Student: The binder covers a broad surface of a DUF4031 domain-containing protein from Alphaproteobacteria, where aromatic and methionine side chains lie among charged ones.

Target: MTVYVDDARHQFGRMIMCHMWADSLEELLEMASRIGLDSNWIQGHPTLSEGKARKASWLHFDISLTMKAMALLAGAVQTDKYGPVEHVARLDLASGNPELVARGRKRLAQVEACRKLPRRMWLSDLAAL

Starting minibinder: QSLSNMSDSEIISLATKITLENAKDMEEFEILLFISNLLEEVEDNPNYGSIQESVTFQVMEQLEKEAGDDDDDPYSYLGRTRRYQRYNFGR

Predicted complex (target, then binder):
């Protein structure tokens, strides 16, 4: 039912990029069409994606701030920058594969820790080592 | 030693090293998130965008090299460089 965009800001040339994903492939492709993204730019699809994009573990688009604005106007929901990890972690938990379930639990625990307390993995702390 | 005492190139070198040391079991989106969190302390640096991009570029290039991939395109992790520019600017 829902398409998501995160609040990440990854610099890429002159663009700032974030991720777009959805509850289903059909919803994701419909939003992509609505905002003018070619379906073969999708990451993680076994046939629509090309080359290295096929290796991604989750179905998503990498989108610019301009495309993000269009997606939001078309009804996408914004998450924080941890939205993608939560999404993939929940897929892991639902997979029925014990190794993936363990990975999903680890990913969710890490997200919770990052949101609640500053991680002591700051560059200034590590530079002191 | 505080990040405020480090040059941009020193920050990039350190962040790249730390990210590579932690990237073993991470996928691209996790690496991007890790770099974002690692550089959070320097978000107010006027060159933050270029610092972040440089770290990302060097990490991804090194990981592709270690995997035996000869692709020299630093944006290969996005799948396409020319078509990507068209979609994101042509709108």
């Amino acid at each position: 039912m829902t398409v998501y965009v995160d609040d990440a800001r990854h610099q890429f040339g002159r663009m700032i990029m974030c991720h777009m994903w959805a509850d289903s492939l059909e919803e994701l492709l419909e939003m992509a069409s609505r905002i003018g993204l070619d379906s073969n730019w999708i990451q993680g699809h076994p046939t629509l994606s090309e080359g290295k994009a096929r290796k991604a573990s989750w179905l998503h688009f990498d989108i610019s701030l301009t495309m993000k604005a269009m997606a939001l106007l078309a009804g996408a929901v914004q998450t924080d920058k941890y939205g993608p990890v939560e999404h993939v972690a929940r897929l892991d938990l639902a997979s029925g594969n014990p190794e993936l379930v363990a990975r999903g639990r680890k990913r969710l625990a890490q997200v919770e820790a990052c949101r609640k307390l500053p991680r002591r993995m700051w560059l200034s702390d590590l530079a002191a080592l | 030693q505080s990040l405020s005492n480090m040059s941009d190139s020193e920050i990039i070198s350190l962040a790249t090293k730390i990210t590579l040391e932690n990237a073993k079991d991470m996928e691209e989106f996790e690496i991007l998130l890790f770099i974002s969190n690692l550089l959070e302390e320097v978000e107010d640096n006027p060159n933050y965008g270029s610092i972040q991009e440089s770290v990302t570029f060097q990490v991804m290039e090194q990981l592709e090299k270690e995997a035996g991939d000869d692709d020299d395109d630093p944006y290969s992790y996005l799948g396409r460089t020319r078509r990507y520019q068209r979609y994101n600017f042509g709108r």

Tutor: Every structure and binding effect here is computed, not measured. Each step makes replacements in the template, the best binder so far.

Student: What about serine in place of Gly49 and aspartate in place of Glu53, in helix 3? Gly49 grazes target Gln11; Glu53 touches target Gln11 and Phe12 and hydrogen-bonds to Gly13's backbone.

Tutor: The modelled interaction gets much weaker. No reliable pose emerges, and this step cannot separate the two replacements.

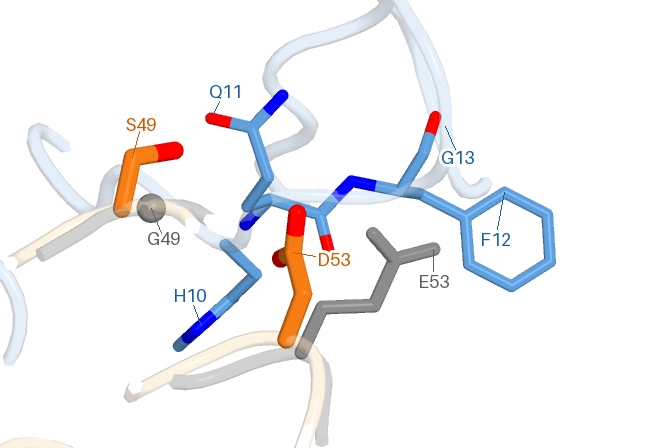
Ser49 and Asp53 (orange) overlay the old residues (gray) in the earlier pose, near target Gln11, Phe12 and Gly13 (blue). Throughout, dashed lines are the polar contacts of just the one model drawn; the text counts only contacts that most of the models share.

Student: And methionine in place of Asn37, which hydrogen-bonds from helix 2 to target Lys81 and Tyr82?

Tutor: The modelled interface deteriorates. Methionine meets target Cys114 and Trp122 instead, probably too little compensation for the amide's hydrogen bonds.

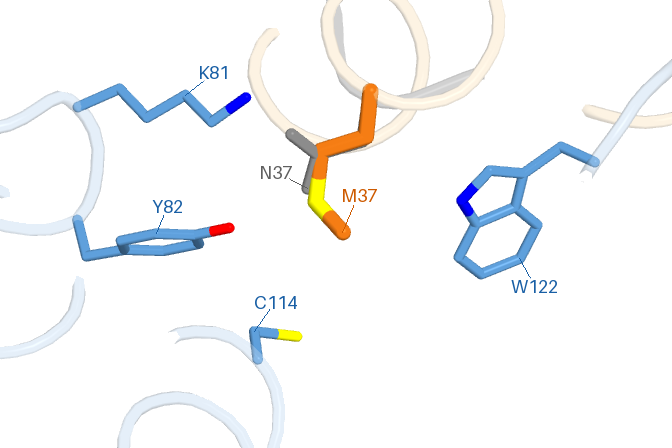
Methionine replaces Asn37, near target Lys81, Tyr82, Cys114 and Trp122.

Student: Take tyrosine in place of Phe29 and aspartate in place of Leu33, in helix 2. Phe29 nestles against target Trp58, Pro84, Val85 and Val88, and Leu33 against target Lys81 and Tyr82.

Tutor: That is computed to be strongly unfavorable, leaving no dependable pose. Added polarity may disrupt hydrophobic packing at either position.

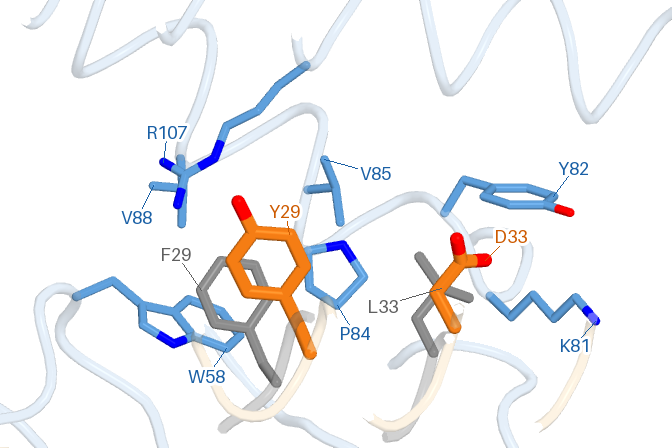
Replacements Tyr29 and Asp33 overlay the earlier pose, near target Trp58, Lys81 and Tyr82.

Student: What about serine in place of Gly49 alone, beside target Gln11?

Tutor: The modelled interaction gets far weaker, with the binder's placement uncertain. Serine alone is enough, perhaps because this spot needs glycine's smallness or backbone freedom.

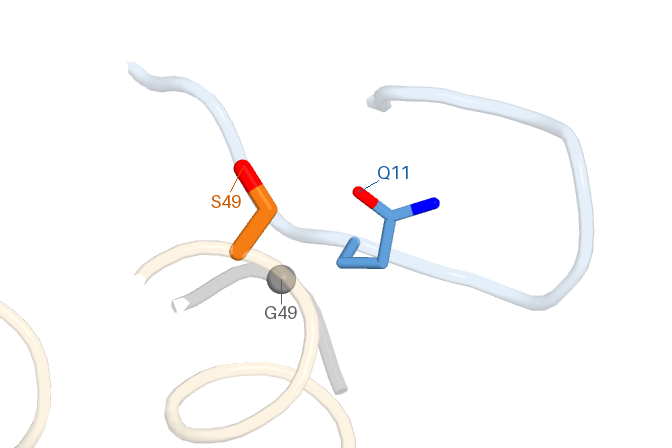
Serine replaces Gly49, overlaid on the earlier pose beside target Gln11.

Student: Next is phenylalanine in place of Met6, a loop residue without steady target contact, and lysine in place of Tyr87, which rests on target Trp41 from helix 4.

Tutor: The modelled interface improves greatly, and both enter the template. Phe6 makes no lasting contact, while Lys87 brushes target Asp38 and Trp41. Positive charge near Asp38 may help, but these contacts hardly explain the gain, and neither replacement can take sole credit.

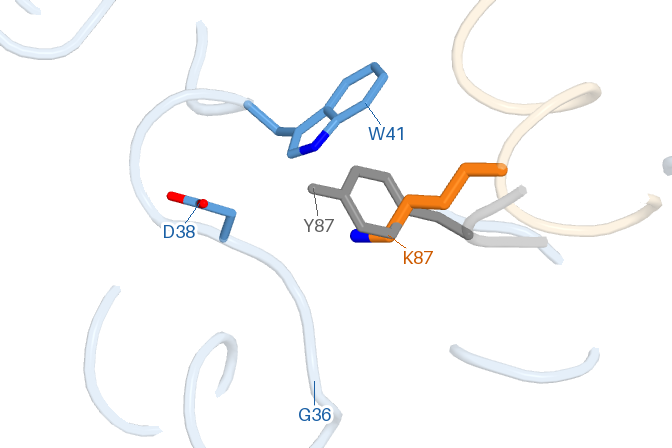
Lysine replaces Tyr87 near target Asp38 and Trp41, with the old binder overlaid on the new pose.

Student: How about tryptophan in place of Phe34, which touches target Trp122 from helix 2, and arginine in place of Glu64, now without a steady partner in helix 3?

Tutor: The modelled interaction is essentially unchanged, so the template stays. Neither newcomer holds a target contact, suggesting Phe34's is dispensable.

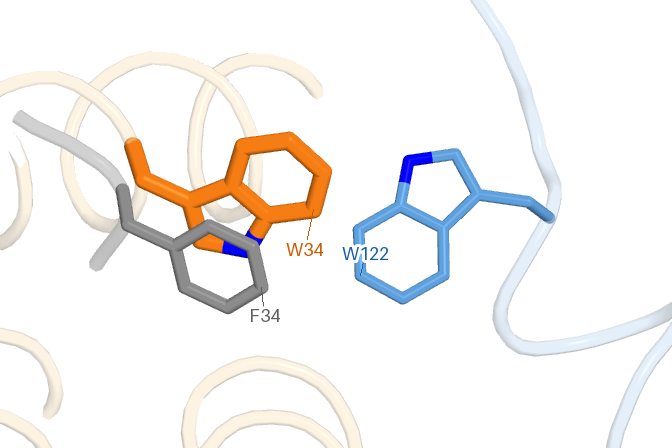
Tryptophan replaces Phe34, near target Trp122.

Student: And asparagine in place of Arg80? From helix 4, it hydrogen-bonds to target Gln43 and forms a salt bridge with Asp62.

Tutor: The modelled interface deteriorates sharply. Asparagine only skims target Trp41 and Glu50, apparently lacking the reach and charge for arginine's partners.

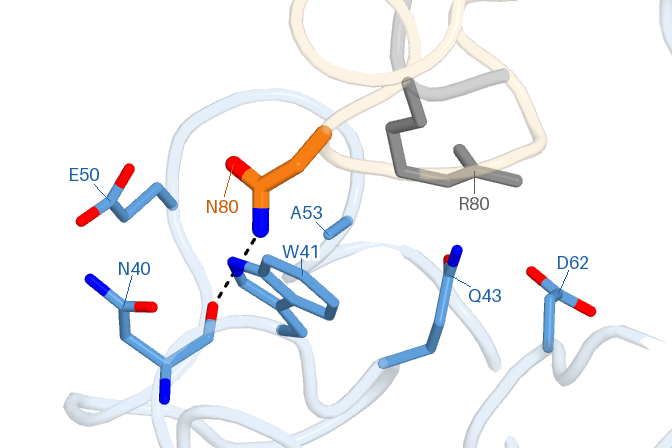
Asparagine replaces Arg80, near target Trp41, Gln43, Glu50 and Asp62.

Student: What of arginine in place of Glu27, a loop residue touching target Ala56 and hydrogen-bonding to Ser57?

Tutor: It is computed to be unfavorable. Arginine gains a salt bridge to target Asp92, but losing the hydrogen bonds and approaching positive target Arg103 probably outweigh it.

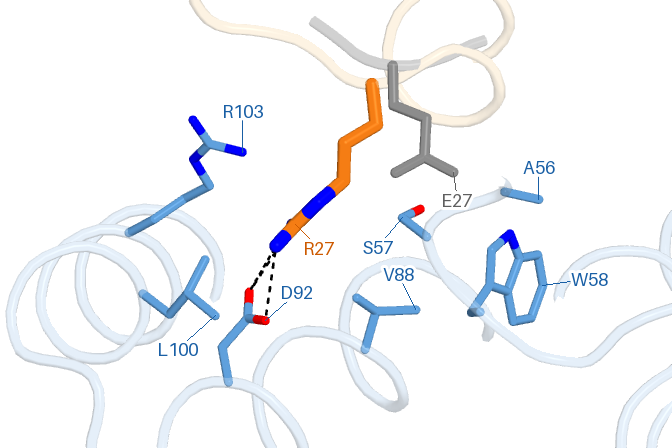
Arginine replaces Glu27, near target Ser57, Asp92 and Arg103.

Student: Consider methionine in place of both Phe29, on the target's Trp58 patch, and Glu53, beside target Gln11 through Gly13.

Tutor: The modelled interaction gets weaker. Both methionines keep the packing partners, but the hydrogen bond to target Gly13 disappears. That loss or the missing aromatic ring could be responsible.

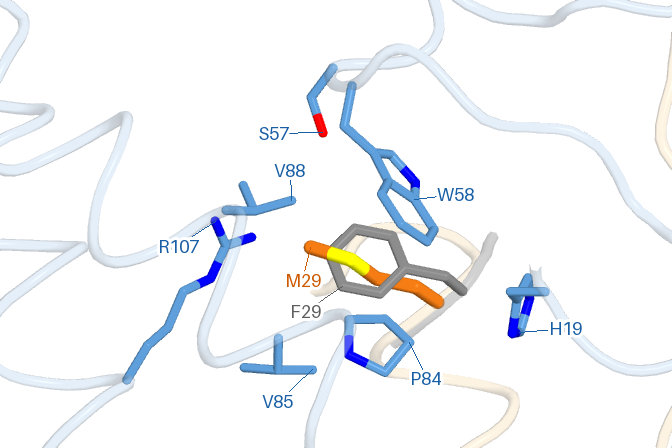
Methionine replaces Phe29, near target Trp58, Pro84, Val85 and Val88.

Student: Then phenylalanine in place of Leu14 and glutamate in place of Leu33? Leu14, in helix 1, touches target Leu123 and Ala127; Leu33 touches target Lys81, Tyr82 and Val85.

Tutor: The modelled interface deteriorates severely, with no trustworthy pose. Extra bulk at 14 or a partly buried charge at 33 might explain it.

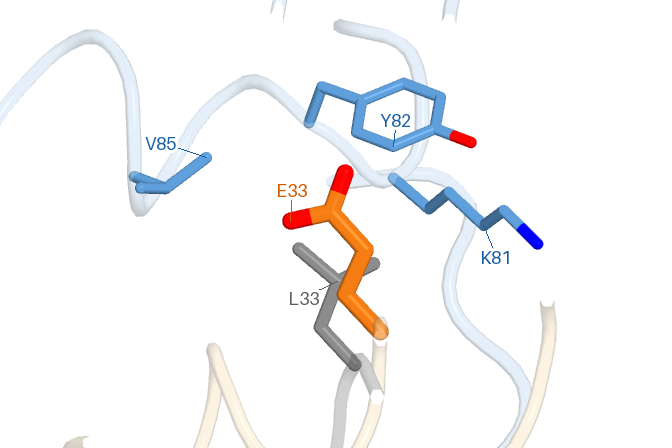
Glutamate replaces Leu33, overlaid on the earlier pose near target Lys81, Tyr82 and Val85.

Student: What about aspartate in place of both Gln52 and Gln85? Gln52 hydrogen-bonds from helix 3 to the target backbone at Arg9 and Gln11; Gln85, in helix 4, lies against target Phe12 and Met15.

Tutor: The pair is computed to be highly unfavorable, and the pose becomes uncertain. Short, charged aspartate may reproduce neither glutamine's reach nor its packing.

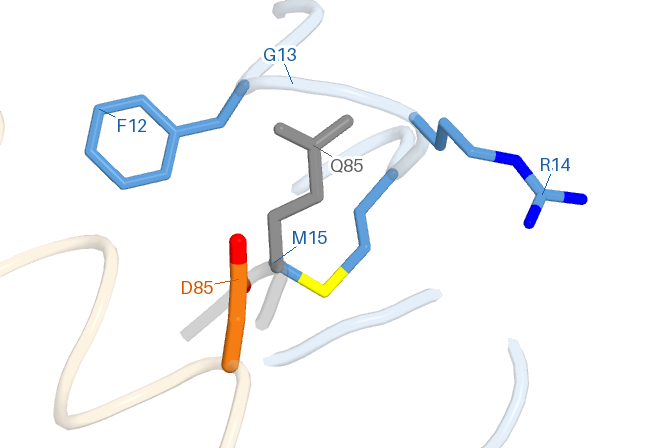
Aspartate replaces Gln85, near target Phe12 and Met15.

Student: And aspartate in place of Leu33, against target Lys81, Tyr82 and Val85, with tyrosine in place of Gln85, against target Phe12 and Met15?

Tutor: The modelled interaction gets weaker. Tyr85 spreads along target Phe12 through Met15, but Asp33 scarcely reaches target Lys81, and binder Ser36 and Asn37 lose hydrogen bonds. A loosened helix 2 is a plausible cause.

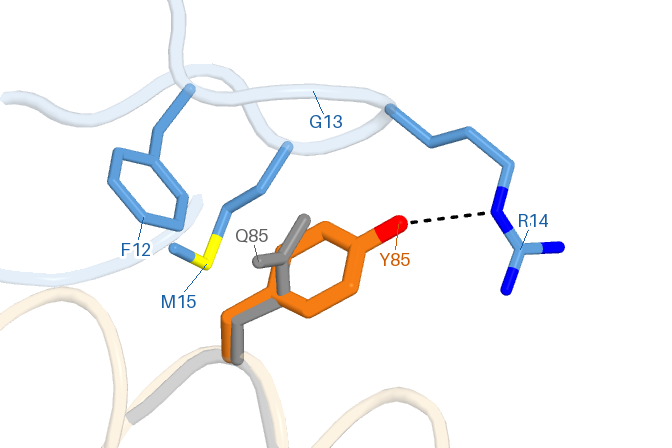
Tyrosine replaces Gln85, near target Phe12, Gly13, Arg14 and Met15.

Student: How about tyrosine in place of Asn88, in helix 4, currently grazing target Met67?

Tutor: The modelled interface improves, and Tyr88 joins the template. It packs against target Leu37, Trp41 and Met67 and hydrogen-bonds to Trp41 and Asp38's backbone. A ring tipped with a hydroxyl seems to suit this hydrophobic site with polar edges.

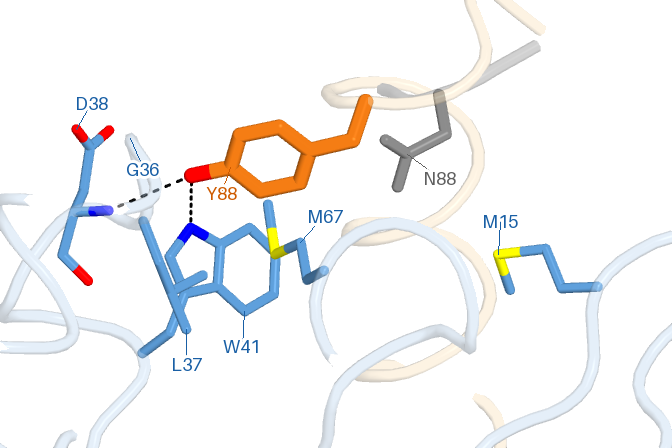
Tyrosine replaces Asn88, near target Leu37, Asp38, Trp41 and Met67.

Student: And tyrosine in place of Thr81, which touches target Phe12 from the same helix?

Tutor: That is computed to be unfavorable. Tyrosine reaches target Phe12 and Gly13, but binder Glu53 and Arg82 lose contact with Phe12 as others gain it. The larger ring may disturb its neighbors' fit.

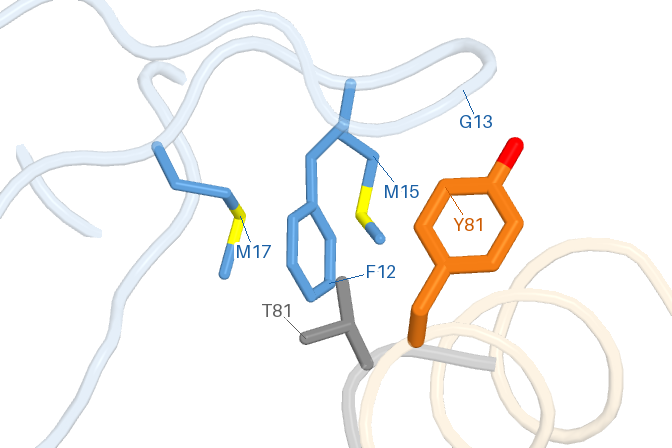
Tyrosine replaces Thr81, near target Phe12 and Gly13.

Student: What about histidine in place of Phe29, against target Trp58, Pro84, Val85 and Val88?

Tutor: The modelled interaction holds about level, and the template keeps phenylalanine. Histidine retains Trp58 and Pro84, and its hydrogen bond to Trp58 may offset losing the valines.

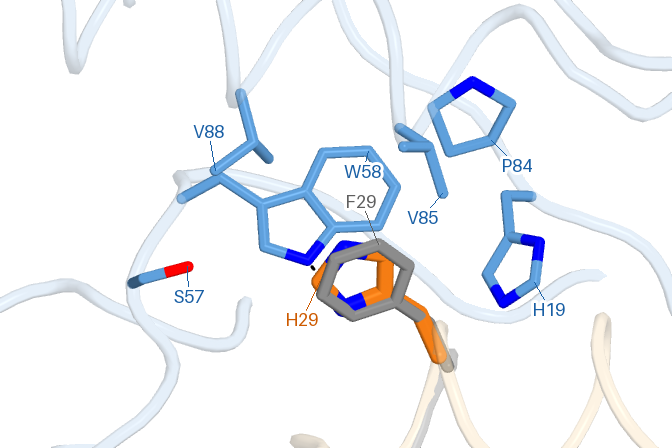
Histidine replaces Phe29, near target Trp58, Pro84, Val85 and Val88.

Student: Take threonine in place of Gln1, which brushes target Ser124, and methionine in place of Gln52, hydrogen-bonded to target Gln11's backbone.

Tutor: The modelled interface fares about the same, so neither is kept. Thr1 has no steady contact, and Met52 just grazes target Arg9 and His10, suggesting that hydrogen bond is not essential.

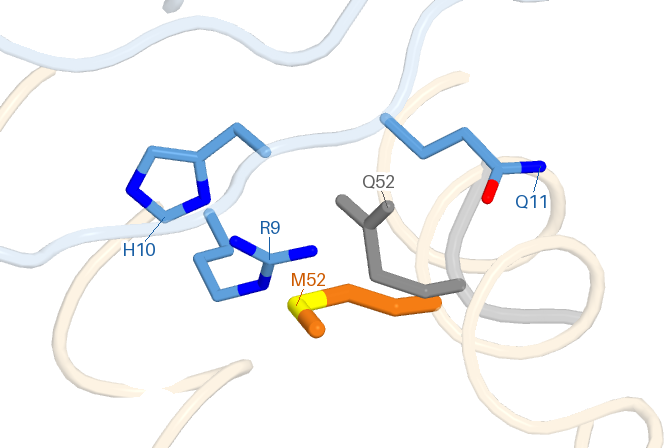
Methionine replaces Gln52, near target Arg9, His10 and Gln11.

Student: Which design comes out best?

Tutor: The template carrying Phe6, Lys87 and Tyr88, whose modelled interaction is much stronger than the starting binder's.

Final sequence: QSLSNFSDSEIISLATKITLENAKDMEEFEILLFISNLLEEVEDNPNYGSIQESVTFQVMEQLEKEAGDDDDDPYSYLGRTRRYQRKYFGR

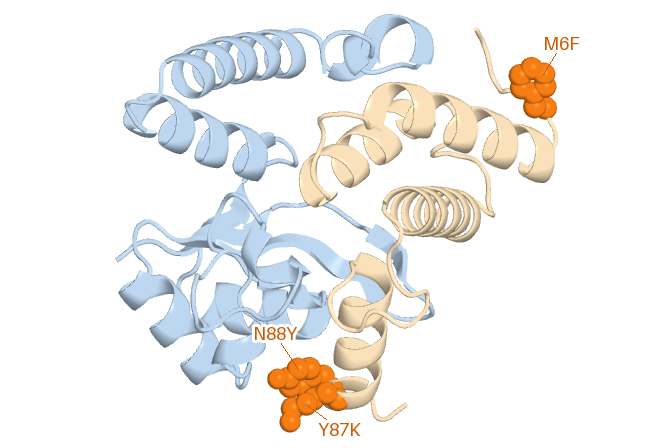
The final complex shows the target in pale blue and the binder in pale orange, with replaced side chains as orange spheres.

Student: So what does this target want from a binder?

Tutor: In helix 4, the predictions favor long, positive Arg80 toward target Gln43 and Asp62, and Tyr88 for packing and hydrogen bonds around target Trp41. Lys87 ends up salt-bridged to target Asp38, though its benefit appears only together with Phe6.

Around helix 2, they favor a phenylalanine or histidine ring at 29 against target Trp58, probably hydrophobic leucine at 33, and hydrogen bonds from Glu27 and Asn37 to target Ser57 and Lys81. Helix 3 does best keeping Gly49.

They disfavor serine at 49, arginine at 27, methionine at 37, a short neutral residue at 80 and a bulky ring at 81. Acidic replacements at 33, 52 and 85 also look risky, although that evidence comes only from paired changes.